Side-chain replacements in a nanobody directed at an HPt domain-containing protein

A loop phenylalanine, flanked by glycine and proline, marked the otherwise largely helical site on the target, an HPt domain-containing protein from Campylobacterota. All structures and changes in binding described here were predicted by computation, and none was observed experimentally.

Target sequence, possibly a single domain of the protein: MKKIIRETEAIAYEHLKAFGFPEEQITPLVDRAKKDLQANLTKLEILLHEDTISIDEINNVLHALKGLLFNLGNHALAEKLNEIRSHLESDVALKEISQILFDET

Starting nanobody (VHH) sequence: QVQLQESGGGLVQAGGSLRLSCAASGSLDDDYLAGWYRQAPGKLRELVAAIFAGDIPFYADSVKGRFTISRDNAKNTVYLQMNSLKAEDTAVYYCNALASLGGKAGSYWGQGTQVTVSS

In silico complex, binder last:
């Protein structure tokens, strides 16, 4: 399981409870959101391994990931992704994506 | 600074419908978590419906099947379609958005719109 999914799951319950979600419905919501996070990470991995890398498509997936992370209360990582989007055309940005989003430790 | 403005409230007979709108007056951004809450006199404010990034909806059990939340990001507007209204739906309805502004998370509330369901 990707590190970002574990870290986000660890904080999402209390974040959604604070937003006002009934406690009995938070676990199903978090489970669904984890699946959405994983699907977007898989899509990003595919895009990064294409013969011609599309910066626009990568940016769109990073935007979706940022939104999910923010909604689940991982504001720090969401802001980090937004910073990466500001220089996405550089080799540094592509390396940062791999280090942050696909780390399994 | 972002301001949220609700509209579409009013007086309606039981069984009727209303559509509430929540329009943002600035750039909320693109990733907000929005919710509709309601508060009847003497009661705590409760979450009625919410919409996540990716347009994934949530509904309180009391409104499932009757209410639909949706979003139009081109208009920075969140909607609540309320059908089959009952007297117990009478409340002030508020929208809330949790959004990033200038790299900083914020919670933004509208001033509310009254919904009154007569029998």
């Amino acid at each position: 399981m990707k590190k970002i999914i574990r870290e986000t799951e660890a904080i999402a319950y209390e974040h959604l409870k604070a937003f006002g979600f009934p406690e009995e419905q938070i676990t199903p919501l978090v489970d669904r959101a984890k699946k959405d996070l994983q699907a977007n990470l898989t899509k990003l991995e595919i895009l990064l391994h294409e013969d011609t890398i599309s910066i626009d498509e990568i940016n769109n997936v990073l935007h979706a990931l940022k939104g999910l992370l923010f909604n689940l209360g991982n504001h720090a990582l969401a802001e980090k992704l937004n910073e990466i989007r500001s220089h996405l055309e550089s080799d540094v940005a592509l390396k940062e994506i791999s280090q942050i989003l696909f780390d399994e430790t | 600074q972002v301001q949220l403005q609700e509209s579409g409230g009013g007086l309606v007979q039981a069984g009727g419908s209303l559509r509430l709108s929540c329009a943002a007056s600035g750039s909320l951004d693109d990733d907000y978590l929005a919710g509709w809450y309601r508060q009847a006199p003497g009661k705590l404010r409760e979450l009625v419906a919410a919409i996540f990034a990716g347009d994934i909806p949530f509904y309180a059990d009391s409104v499932k099947g009757r209410f639909t939340i949706s979003r139009d990001n081109a208009k920075n507007t969140v909607y609540l379609q309320m059908n089959s209204l009952k007297a117990e739906d009478t409340a002030v309805y508020y929208c809330n958005a949790l959004a990033s502004l200038g790299g900083k998370a914020g919670s933004y509330w509208g001033q509310g719109t009254q919904v009154t369901v007569s029998s």

Numbering was sequential along each chain and followed no antibody scheme. In the starting complex, that phenylalanine, target F21, lay against binder L47, A50, F52 and F58. Target F19 met binder L33, Y37 and L47, while target F70 met L98, S100 and A105 of the binder's CDR3. Binder D30 and D31 made polar contacts with target H63, K66 and N71. Each variant was built from, and compared with, the best design at that point, called the template.

(1) D30S and Y32T in CDR1, with F58T in CDR2, were predicted to impair binding. Binder F58 had rested against target F21, P22 and Q25; threonine kept F21 and hydrogen-bonded to Q25 but no longer reached P22. Serine at 30 gave up the hydrogen bond to target H63, and position 32 only grazed target N71 in either form. The missing ring and the missing hydrogen bond were both plausible costs, and the starting design remained the template.

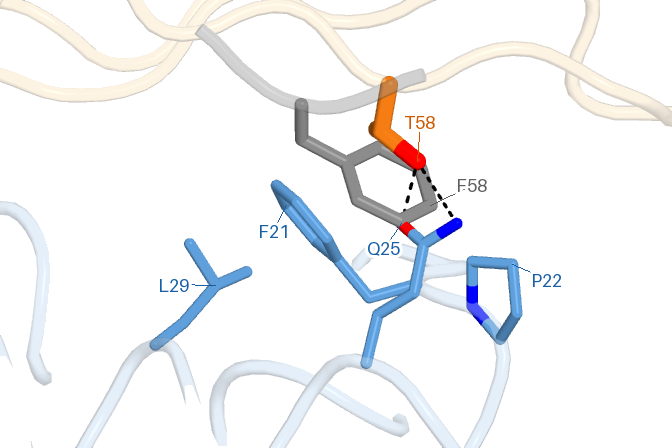
F58T is shown with the old side chain in gray, the new one in orange, and target F21, P22, Q25 and L29 in blue. In every panel, a dashed line is a polar contact in that particular model; the discussion ignores those that don't recur across predictions.

(2) With F52H and P57Q in CDR2 and L98R in CDR3, predicted affinity fell sharply. The variant could not be placed reliably on the target, so its contacts were unknown. In the template, binder F52 lay among target L16, F21, L29 and N71, binder L98 touched target F70, and binder P57 had no lasting partner. Putting polar or charged groups into two mostly hydrophobic contacts may have been responsible.

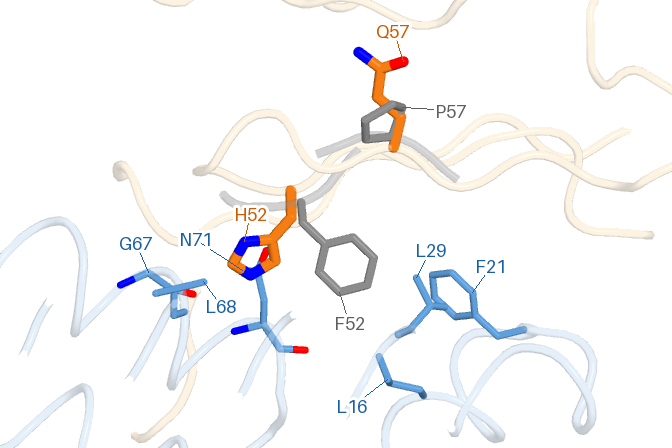
F52H and P57Q are overlaid on the template's pose near target L16, F21, L29 and N71.

(3) I56Y in CDR2 and L98V in CDR3 raised predicted affinity. Binder I56 had scarcely reached target D36, whereas tyrosine hydrogen-bonded to it and lay along target L29 and R32. Valine at 98 retained target F70 and added F19. Binder F52 also traded target F21 for A33 and L72. Tyrosine, with both a ring and a hydroxyl, seemed suited to this partly charged surface, although neither replacement was tested alone. Both entered the new template.

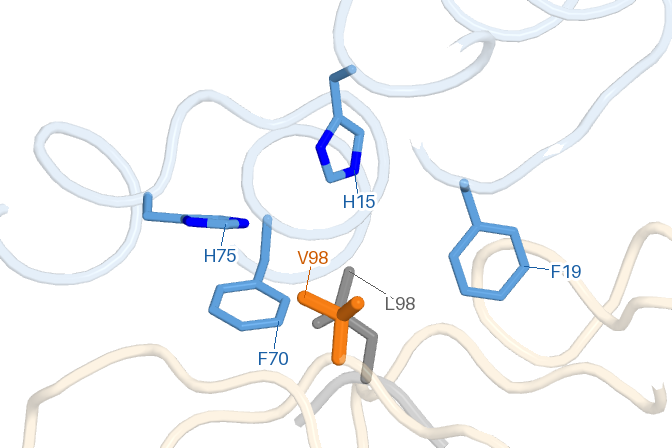
L98V is shown with target H15, F19, F70 and H75.

(4) The CDR1 pair D31W and L33M was predicted to impair binding severely, and no dependable complex emerged. Binder D31 had formed a salt bridge with target K66, touched G67 and made a backbone hydrogen bond with N71, while binder L33 had contacted target F19 and F21. Tryptophan removed the charge and added bulk, a likely liability, but the more flexible methionine could also have contributed.

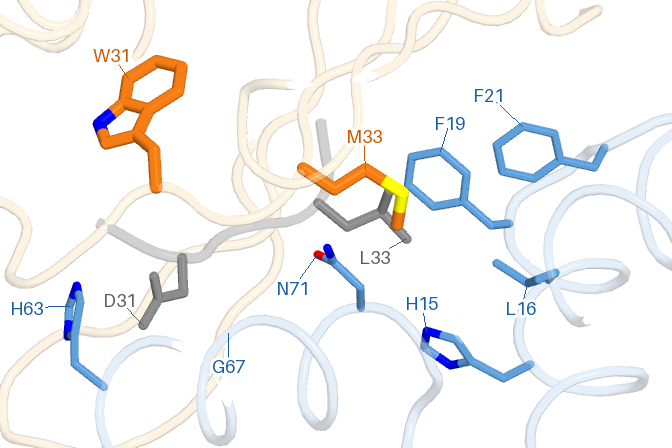
L33M and D31W appear with target F19, F21, H63, G67 and N71.

(5) Combining Y56F and Y59F in CDR2 with G103P in CDR3 caused a large fall in predicted affinity and left the binding orientation uncertain. Phenylalanine at 56 lacked the hydroxyl needed for the bond to target D36. Binder Y59 had made no persistent contact, and binder G103 had only brushed target E79. Proline might have distorted CDR3, so the fall could not be assigned to the lost hydrogen bond alone.

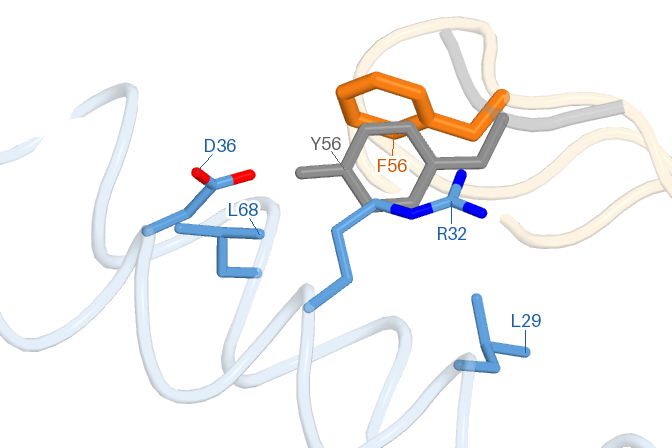
Y56F is superimposed on the template's pose beside target L29, R32, D36 and L68.

(6) After the single CDR2 replacement F52D, predicted affinity fell steeply. No trustworthy arrangement of the two chains was obtained. Binder F52 had been surrounded by target L16, L29, A33, N71 and L72, a largely nonpolar pocket. Aspartate would presumably leave part of that space empty and bury a charge without a compensating partner.

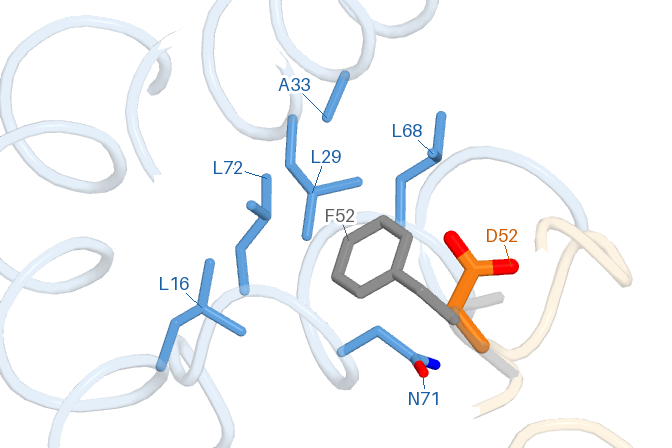
F52D is laid onto the template's pose among target L16, L29, A33, N71 and L72.

(7) I51D in CDR2 together with A99P in CDR3 was predicted to weaken binding greatly. The original residues had made only glancing contacts, with target N71 and F70 respectively, and the new ones made no stable contact. Nearby, binder A53 lost its backbone hydrogen bond to target N71, and binder A105 left target F70. Binder L33 and D55 gained backbone bonds to target N71 and R32. The damage was probably indirect, arising from altered support or shape of the loops.

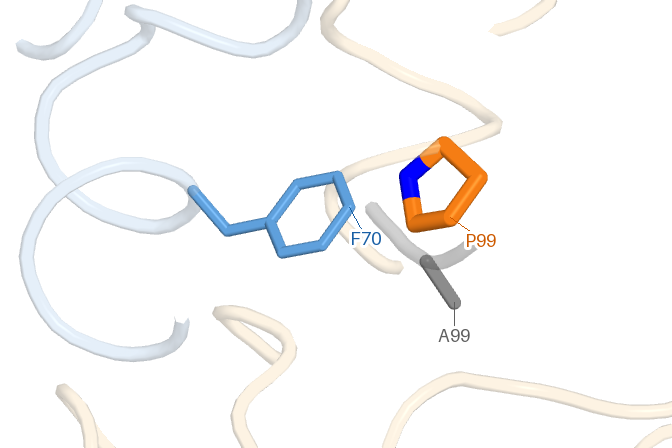
A99P is shown beside target F70.

(8) When D30Y and Y32T in CDR1 were joined by I51V in CDR2, predicted affinity dropped markedly. Tyrosine at 30 lost the hydrogen bond to target H63, threonine at 32 gained contact with target F70, and valine at 51 stayed clear of the target. The salt bridge from binder D31 to target K66 and the bond from binder Y56 to target D36 also disappeared. These polar losses apparently outweighed the added packing and a new backbone bond from binder L33 to target N71.

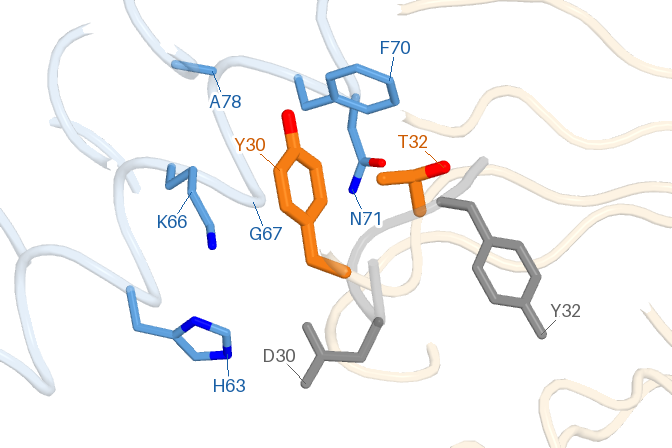
D30Y and Y32T appear with target H63, K66, F70 and N71.

(9) Y56L and P57A, both in CDR2, lowered predicted affinity. Leucine kept none of the tyrosine's contacts with target L29, R32 and D36, and binder F52 lost target A33 and L72. Position 57 had no regular partner before or after. Like the original isoleucine, leucine at 56 seemed too short to engage this surface, and it offered no hydroxyl.

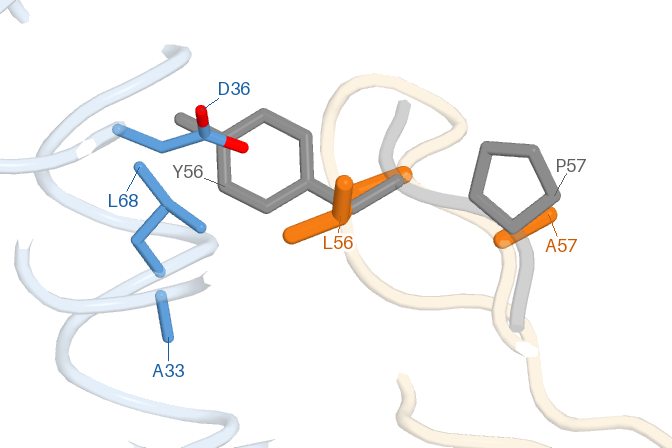
Y56L and P57A are shown near target A33, D36 and L68, with the template binder laid onto the variant's pose.

(10) On its own, F58L in CDR2 was predicted to impair binding substantially. Leucine still touched target F21 and Q25 but lost P22, as threonine had in variant 1. Aromatic faces often stack favorably against proline, which suggested that this position needed a flat ring as well as hydrophobicity. The one lost contact explained the size of the fall only in part.

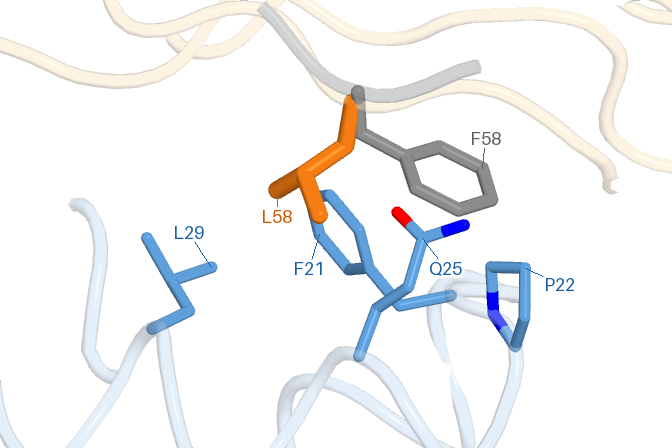
F58L is drawn with target F21, P22, Q25 and L29.

(11) D55G and F58Y in CDR2, with K104E in CDR3, left predicted affinity essentially unchanged. Tyrosine at 58 preserved the contacts with target F21, P22 and Q25, consistent with a preference for an aromatic ring. Position 55 stayed off the interface, and binder E104 came only marginally against target E79. Smaller gains and losses occurred elsewhere, and the template was retained.

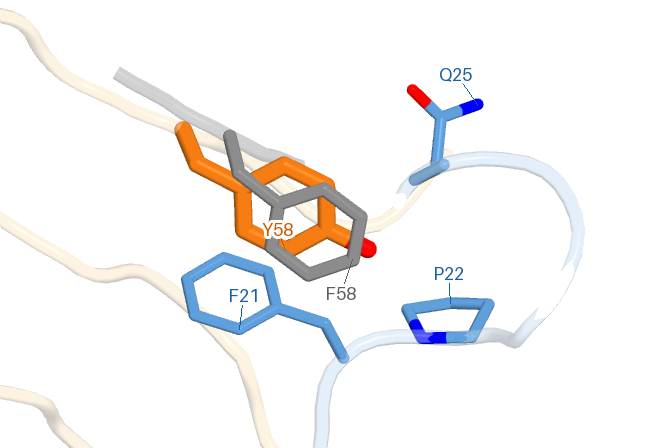
F58Y is shown against target F21, P22 and Q25.

(12) With A50I and Y59G in CDR2, predicted affinity fell. Isoleucine at 50 added target F19 to the alanine's contact with F21, while position 59 still had no consistent partner. However, binder D29 lost a salt bridge with target K66, and binder D31 lost target G67 and its backbone bond to N71. The extra bulk may have shifted the binder, or glycine may have loosened CDR2.

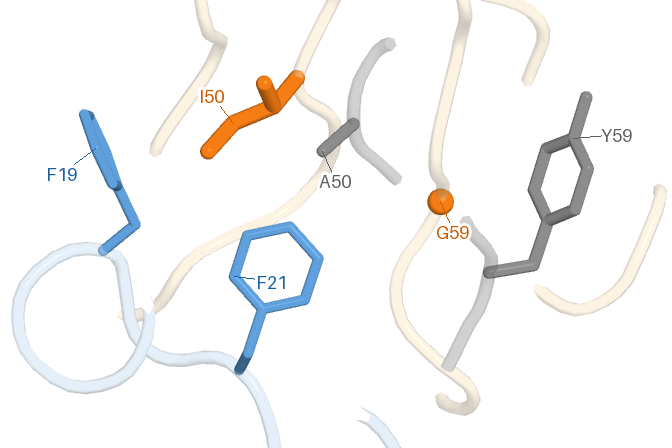
A50I and Y59G appear with target F19 and F21.

(13) D55E and P57A in CDR2, with V98I in CDR3, were predicted to make little difference to binding. Isoleucine at 98 met target F19 and F70 just as valine had, and positions 55 and 57 remained without lasting contacts. The template was kept. Tolerance of P57A here pointed to Y56L as the likelier cause of the fall in variant 9.

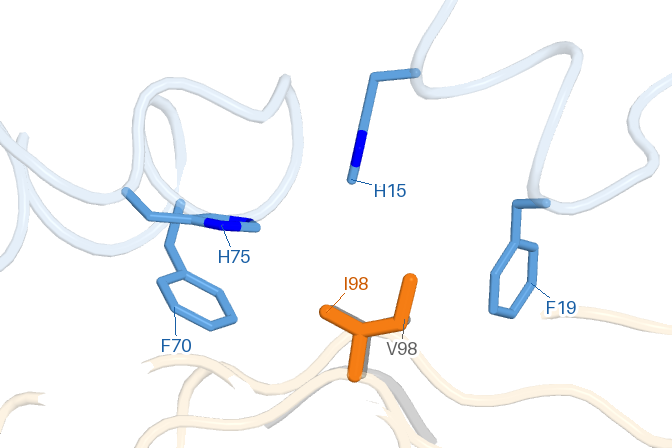
V98I is drawn with target H15, F19, F70 and H75.

(14) The single CDR2 replacement F58W was predicted to improve binding. Tryptophan maintained the packing against target F21, P22 and Q25 and added a hydrogen bond to Q25. Its larger ring system and NH donor probably suited this mixed surface. Elsewhere, binder Y56 gained a hydrogen bond to target R32, and binder F52 returned to target F21 at the expense of A33 and L72. This variant became the template.

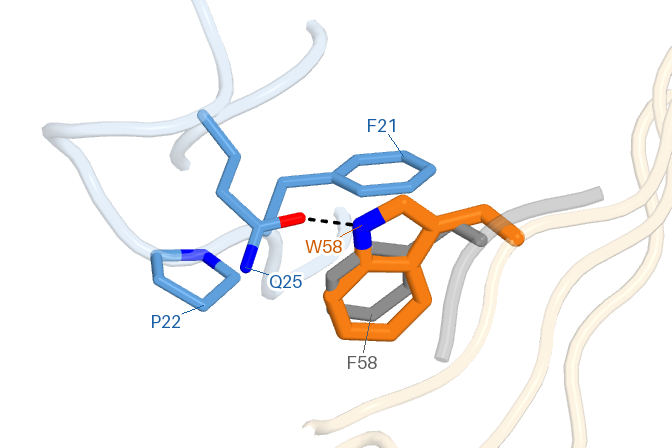
F58W is shown against target F21, P22 and Q25.

(15) With S100R alone in CDR3, predicted affinity held roughly steady. Arginine kept the serine's contact with target F70 and formed a salt bridge with E79. At the same time, binder D29, V98 and A105 lost their contacts with target K66, F70 and H75, respectively. Those losses may have offset the new charge pair, and the template did not change.

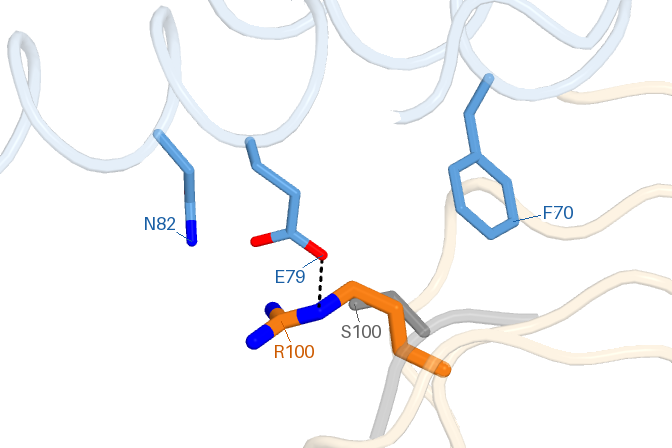
S100R appears with target F70, E79 and N82.

(16) A34Y in CDR1, F52L in CDR2 and A105G in CDR3 together reduced predicted affinity. Leucine at 52 retained target F21 and N71 but not L29. Glycine at 105 exchanged packing against target F70 and H75 for a backbone hydrogen bond to H75, and position 34 still only skimmed target F19. Binder Y56 also stopped packing against target R32. Looser packing was a reasonable explanation, although no one replacement could be singled out.

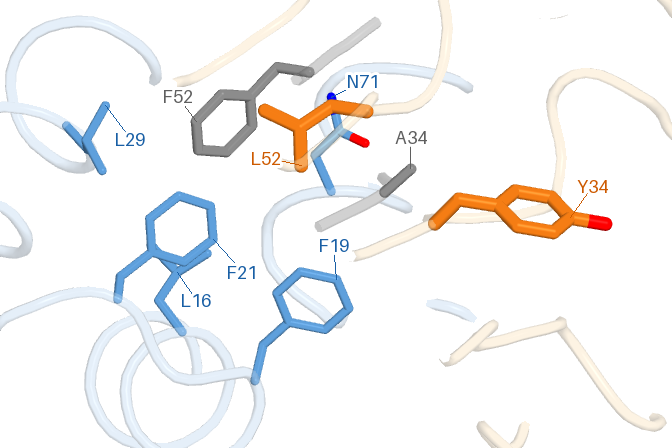
F52L and A34Y are drawn with target L16, F19, F21, L29 and N71.

(17) When G54S in CDR2 was combined with S100R and L101V in CDR3, predicted affinity rose. Arginine again touched target F70 and paired with E79, while positions 54 and 101 had no stable target contact in either form. Binder D29 lost its bridge to target K66, and binder Y56 its hydrogen bond to target R32. Because S100R alone had been neutral, the contacts did not explain the gain; an effect on loop conformation was possible. All three replacements were carried forward.

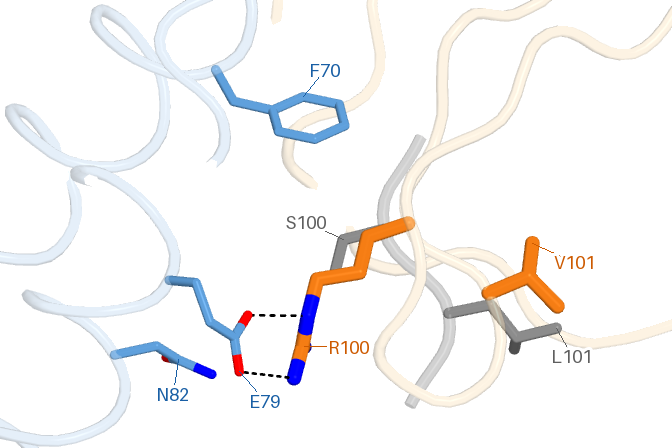
S100R and L101V are shown with target F70, E79 and N82.

Variant 17 was the best design overall. It differed from the start by G54S, I56Y, F58W, L98V, S100R and L101V, its predicted affinity was far higher, and its interface was modelled with confidence.

Final nanobody sequence: QVQLQESGGGLVQAGGSLRLSCAASGSLDDDYLAGWYRQAPGKLRELVAAIFASDYPWYADSVKGRFTISRDNAKNTVYLQMNSLKAEDTAVYYCNAVARVGGKAGSYWGQGTQVTVSS

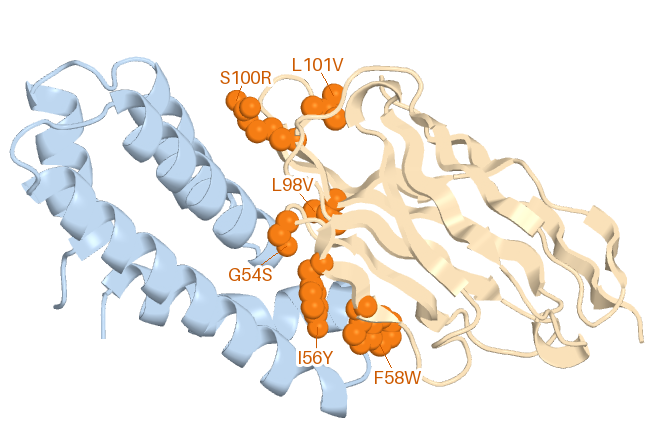
The whole final complex is shown with the target in pale blue, the binder in pale orange and the side chains that differ from the start as orange spheres.

Taken together, the predictions favored a binder with three aromatic side chains in CDR2. Phenylalanine suited position 52, against target F21, L29 and N71. Tyrosine was the preferred residue at 56, beside target R32, although it was never tested in isolation and its bond to target D36 was absent from the final model. Position 58 called for a ring over target F21 and P22, preferably tryptophan, which also hydrogen-bonded to target Q25.

Around this core, the favored designs kept small or medium hydrophobic residues at binder positions 33, 47, 50, 98 and 105 to cover target F19, F21 and F70, with binder Y37 bonded to the backbone of target F19. Aspartates at binder 30 and 31 matched target H63 and K66. Arginine at 100 paired with target E79 but brought no predicted gain by itself. The predictions argued most directly against aspartate at 52 and leucine at 58. Less certainly, because the replacements came in groups, they also disfavored removing the CDR1 aspartates, enlarging position 50, placing a charge at 51 or introducing proline into CDR3.